The target was the bacterial toxin YoeB: MKLPRNVFENPKIIDFLEKRNLLKQYKKSKKKLLSSEVGGLDFKEREPKKSGIYSFRINKQFRVFGFFDEQNDFIISEINNHQN

The starting antibody Fv, numbered sequentially along each chain, was: VH: QVQLTESGPGLVAPSQSLSITCTVSGFPVTLMDDHWVRQPPGKGLEWLVVILHNGEKYYNSALKSRLSISKDNSKSQVFLKMNSLQTDDTAMYYCARGIPMQYWGQGTTLTVSS VL: DIELTQSPATLSVTPGDSVSLSCRASQSVSKYLHWYQQKSHESPRLLIKYASNLLSGIPSRFSGSGSGTDFTLSINSVETEDFGMYFCQQGYSDRSTFGGGTKLEIK

All structures and binding effects described here were computed, not measured.

## Round 1

The predicted affinity with light Y32M/Y92V fell far below that of the starting design. Light Y32, in CDR-L1, had rested against target P11, which light Y92 in CDR-L3 just grazed. Aromatic rings stack well on proline, and removing both may have cost that support, but the variant could not be placed reliably on the target.

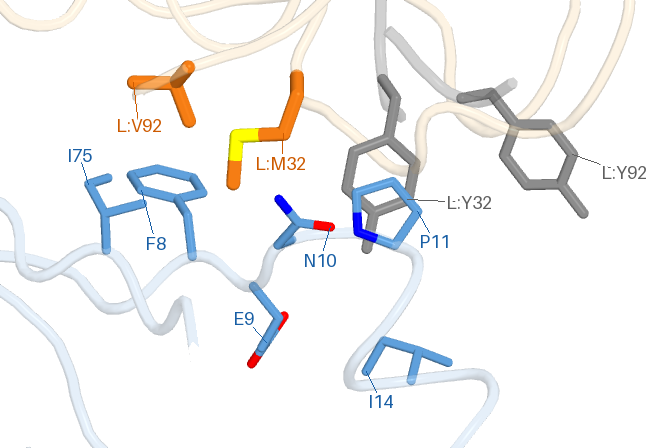
Light Y32M/Y92V near target P11, with old side chains gray, new ones orange and target residues blue. The close-ups each come from a single predicted structure, whose polar contacts are dashed; the discussion ignores those that don't recur across predictions.

## Round 2

When heavy H53L/light Y50N was modeled, the complex was strongly destabilized. Heavy H53, in CDR-H2, had hydrogen-bonded to target E78 and the backbone of target S77. Leucine, with no polar side-chain atoms, only brushed them. In CDR-L2, light N50 still met target F8, though with less surface to offer than tyrosine. Either change could have been responsible.

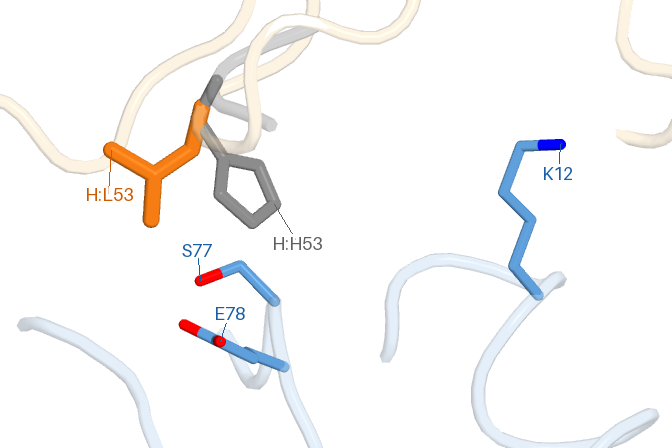
Heavy H53L beside target S77 and E78.

## Round 3

Introduced into the starting design, light K49Y/N53V was a large predicted setback for binding. The framework residue light K49 had formed salt bridges with target D69 and D73. Tyrosine hydrogen-bonded to both but lacked the charge, which probably mattered at this acidic patch. Light V53 kept the contact with target F8, while heavy Y103 lost its hydrogen bond to target E70.

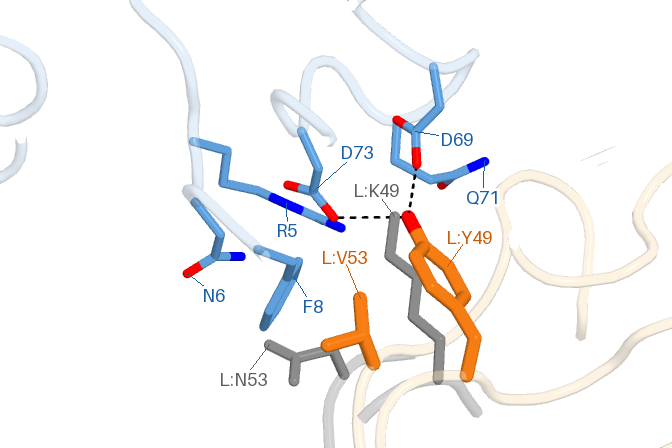
Light K49Y/N53V among target F8, D69 and D73.

## Round 4

With heavy P28L, the predicted result was an improvement in binding, and the change was carried forward. Neither residue at this CDR-H1 position made steady contact with the target. Elsewhere, light K31 gained a salt bridge to target E9, while also approaching the like-charged target K30. Removing proline may have let the loop settle differently, but the local contacts did not explain the gain.

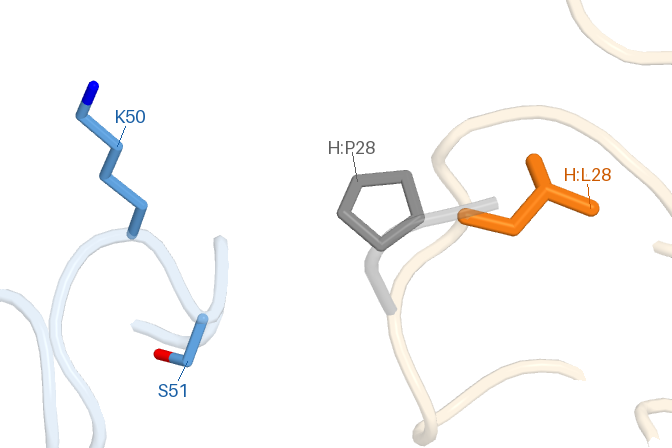
Heavy P28L near target K50 and S51.

## Round 5

The heavy L31F/I99N variant was predicted to lose affinity relative to the best design so far. Heavy L31, in CDR-H1, had nestled against target I53, F65, G66 and F67. Phenylalanine kept these contacts and reached target S77 and E78, but gave up a backbone hydrogen bond to S77. In CDR-H3, heavy I99 had covered target F67 and I75, and asparagine let go of both, plausibly being too polar for that surface.

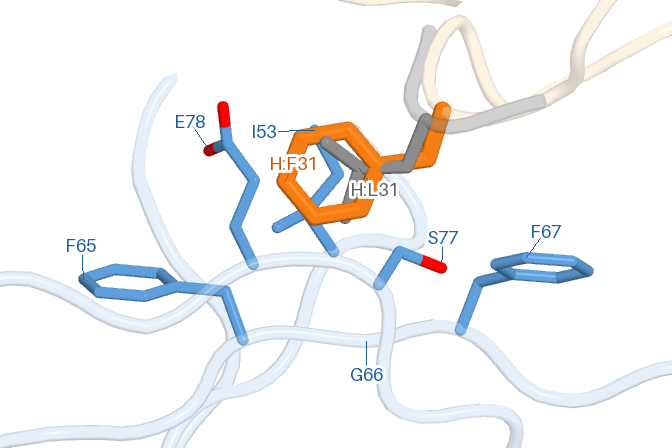
Heavy L31F against target I53, F65, G66 and F67.

## Round 6

Heavy G98P/Q102R reinforced the modeled interaction, and both CDR-H3 changes were kept. Heavy R102 turned glutamine's hydrogen bond with target E70 into a salt bridge. Heavy P98 lightly touched target F67, where glycine had made no steady contact, and may have stiffened the loop. The pair prevailed although heavy I99 slipped off target I75 and heavy L31 lost its backbone bond to target S77.

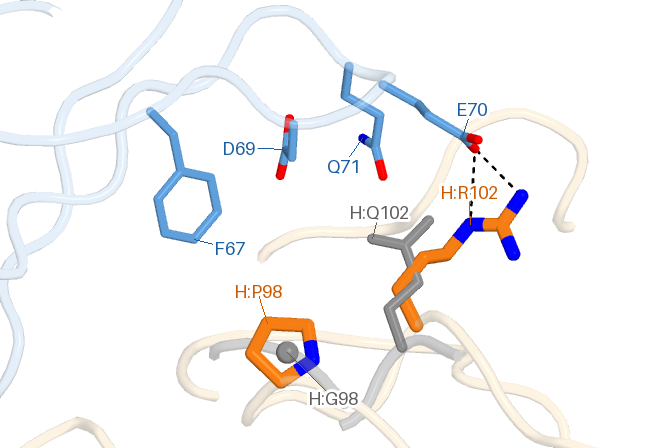
Heavy G98P/Q102R beside target F67 and E70.

## Round 7

The computed affinity with light Y50F/S56Y/G91R/Y92E trailed that of the best design so far. Light F50 still lay against target F8, and light Y56 added a backbone hydrogen bond to target Q71. Light R91, like glycine, only grazed target P11. The clearest loss was at light 92, where tyrosine had settled against that proline and glutamate scarcely reached it, though the cost could not be pinned on one change.

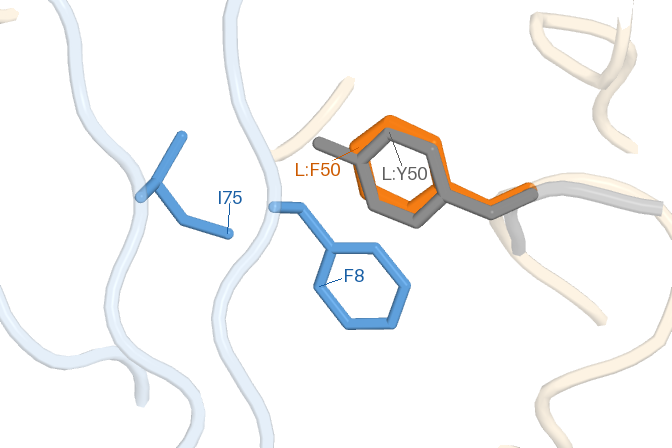
Light Y50F beside target F8 and I75.

## Round 8

When heavy G55D/R102E/light N53Y/L55Q was modeled, the complex was stabilized, making this the best design so far. In CDR-L2, light Y53 spread across target N6 as well as F8, and light Q55 stayed against target Q71. Heavy D55, like glycine, made no steady contact.

Heavy E102 gave up the salt bridge to target E70 and sat near the like-charged target D69, but hydrogen-bonded to the E70 backbone and to Q71. A positive charge was apparently dispensable there, although the other changes may have paid for its loss.

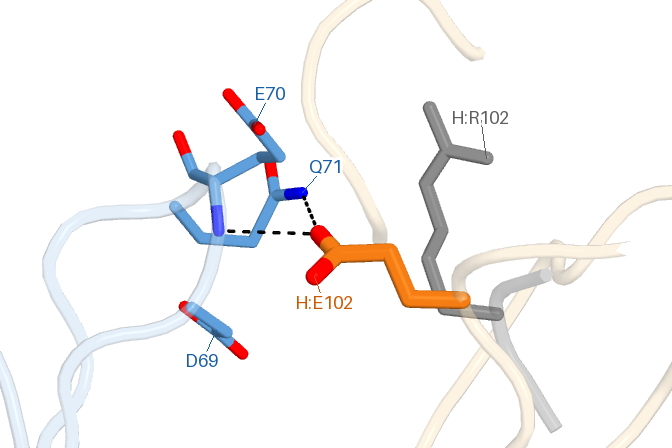
Heavy R102E beside target D69, E70 and Q71.

## Round 9

Introduced into this new design, heavy F27L/L31Y/L52P/light Y92E was a severe predicted setback. Heavy F27 had lain along target K50, S51 and G52, and leucine lost that loop. Heavy Y31 reached target E78 but left G66. Heavy P52 lost leucine's faint touch on target K12, and the salt bridge from heavy E56 to that lysine disappeared. Light E92 again hardly met target P11.

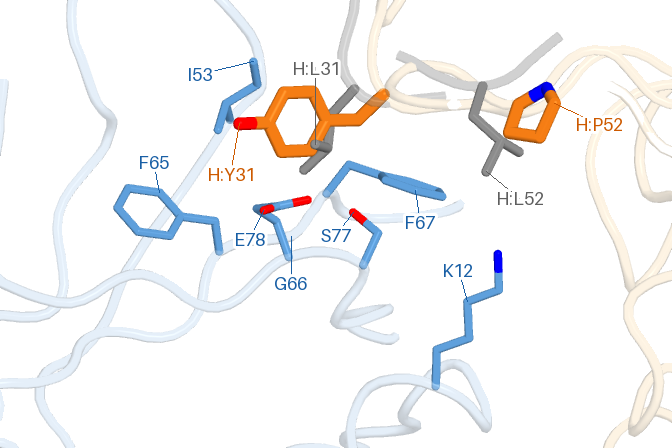
Heavy L31Y/L52P with target K12, I53, F67 and E78.

## Round 10

With heavy M32V/H53W, the expected result was a large loss of binding. Heavy W53 still leaned on target E78 but lost histidine's hydrogen bond, suggesting that bulk was no substitute for a well-placed polar group. Heavy V32 kept methionine's contact with target F67, yet neighboring heavy L31 lost its own, perhaps because the shorter, branched side chain shifted the loop.

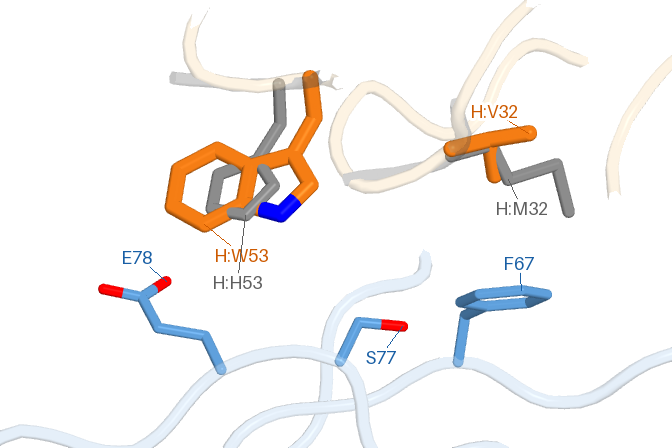
Heavy M32V/H53W beside target F67, S77 and E78.

## Round 11

The heavy L52E/P98G/light Y53H/G91D variant was predicted to lose much of its affinity. Heavy E52 gained a salt bridge to target K12, and light D91 a backbone hydrogen bond to target N10. However, heavy G98 lost proline's contact with target F67, and light H53 moved from target N6 and F8 to F67. The whole binder sat differently, so the new bonds were not simple additions to the old interface.

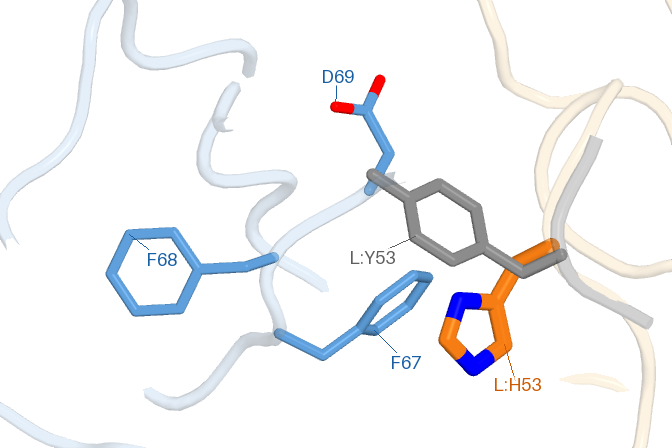
Light Y53H near target F67, F68 and D69, with the old binder laid onto the new pose.

## Round 12

Light Y50I/Y53F/S56T/D94H badly undermined the modeled interaction. Light Y50 and Y53 had both covered target F8, light S56 had made a backbone hydrogen bond with target Q71, and light D94 had formed a salt bridge with target K12. Losing the ring at light 50 or the charge at light 94 could have hurt, but no trustworthy pose emerged to show how.

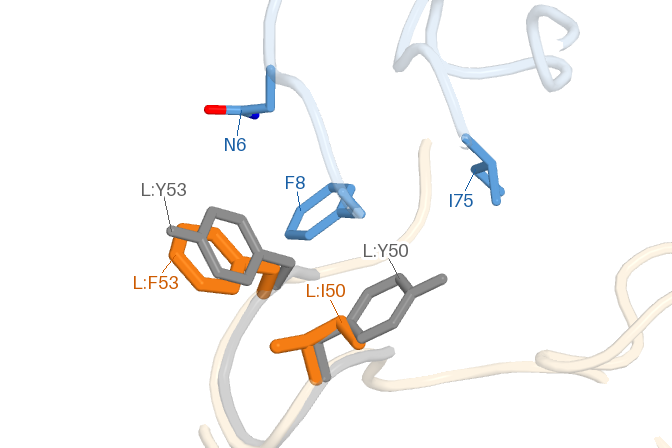
Light Y50I/Y53F near target N6, F8 and I75, with the variant laid onto the earlier design's pose.

## Round 13

The predicted affinity with heavy L31I/H53V/light Y50L/S56Q fell well short of the best design so far. Heavy I31 kept target I53 and F67 but lost F65 and G66, as though branching near the backbone spoiled the fit. Heavy V53 abandoned target E78, and heavy V29 came away from target G52 and F67. Both light-chain changes preserved their contacts, which pointed tentatively to the heavy chain.

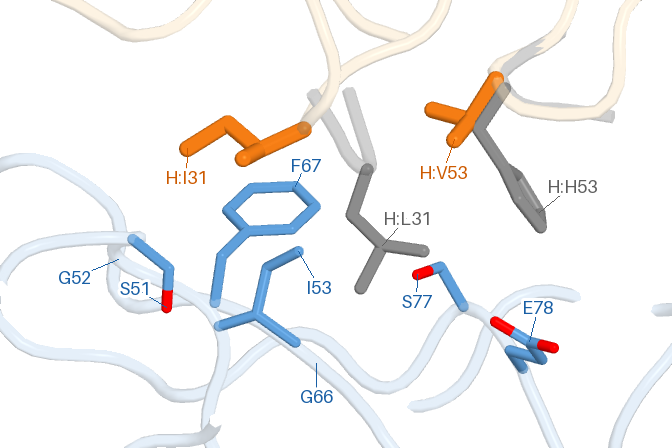
Heavy L31I/H53V with target I53, G66, F67 and E78.

## Round 14

When heavy D33G/light Y53K was modeled, the complex was greatly destabilized. Light K53 still met target F8 but no longer covered N6 as the broad tyrosine ring had. Heavy 33 made no steady target contact either way, though glycine may have loosened CDR-H1. Heavy E102 also lost its hydrogen bond to target Q71, and light K31 its salt bridge to target E9.

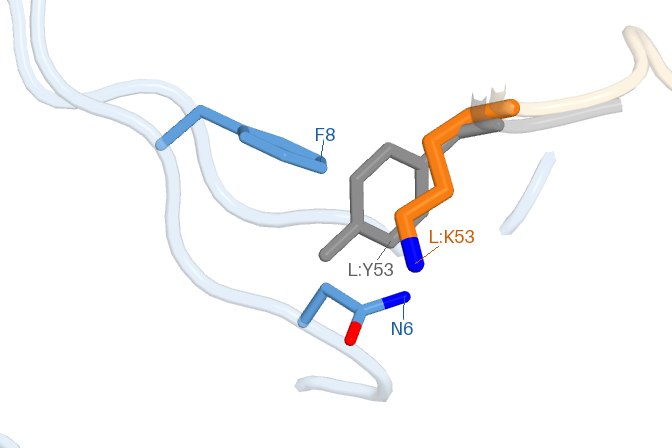
Light Y53K beside target N6 and F8.

## Round 15

Introduced together, heavy M32T/light Q55M was a major setback for predicted binding. Heavy T32 no longer reached target F67, and heavy L31 lost that ring too, just as it had alongside valine. Light M55 stayed against target Q71, as leucine and glutamine had, although heavy E102 lost its bond there. The shortened heavy 32 seemed the likelier cause.

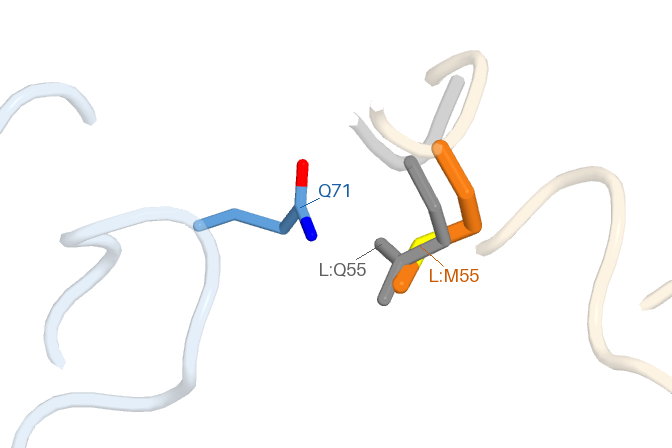
Light Q55M beside target Q71.

## Round 16

With heavy L31Q, the computed result was a large loss of binding. Glutamine still touched target I53 and F67 but lost F65 and G66, and heavy H53 no longer rested on target E78. Because this change came alone, the cost could be assigned to heavy 31, where a polar amide presumably suited the hydrophobic surface poorly.

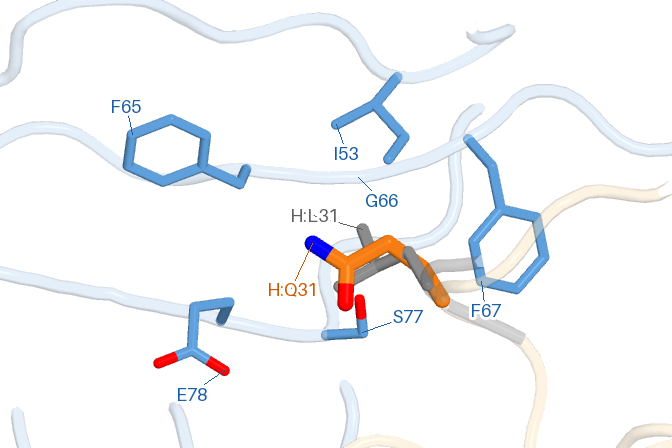
Heavy L31Q against target I53, F65, G66 and F67.

## The best design overall

The round 8 design finished on top, carrying heavy P28L/G55D/G98P/Q102E and light N53Y/L55Q. It was predicted to bind far better than the starting design, with a confidently modeled interface.

Its sequence was: VH: QVQLTESGPGLVAPSQSLSITCTVSGFLVTLMDDHWVRQPPGKGLEWLVVILHNDEKYYNSALKSRLSISKDNSKSQVFLKMNSLQTDDTAMYYCARPIPMEYWGQGTTLTVSS VL: DIELTQSPATLSVTPGDSVSLSCRASQSVSKYLHWYQQKSHESPRLLIKYASYLQSGIPSRFSGSGSGTDFTLSINSVETEDFGMYFCQQGYSDRSTFGGGTKLEIK

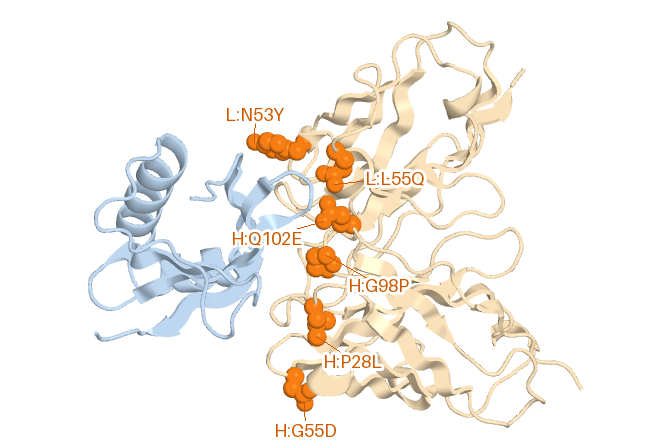
The final complex, with the target pale blue, the binder pale orange and side chains that differ from the start as orange spheres.

## What YoeB wants from a binder

The predictions favored nonpolar cover for target I53, F65, G66 and F67, centered on leucine at heavy 31 and supported by heavy V29, M32 and P98, with heavy F27 along the adjoining loop. They also favored aromatic rings at light 50 and 53 over target F8, and at light 32 and 92 against target P11.

Around these patches, the preferred polar partners were heavy H53 for target E78, light K49 for target D69 and D73, light K31 for target E9, and heavy E56 and light D94 for target K12. Heavy E102 and Y103 supplied hydrogen bonds around target E70 and Q71.

The predictions argued most directly against glutamine at heavy 31. Designs also fared worse with an aromatic or isoleucine there, a shorter heavy 32, a replacement for heavy H53, an uncharged light 49, or a lost ring facing target F8 or P11. Those changes always came with others, so their individual costs remained uncertain.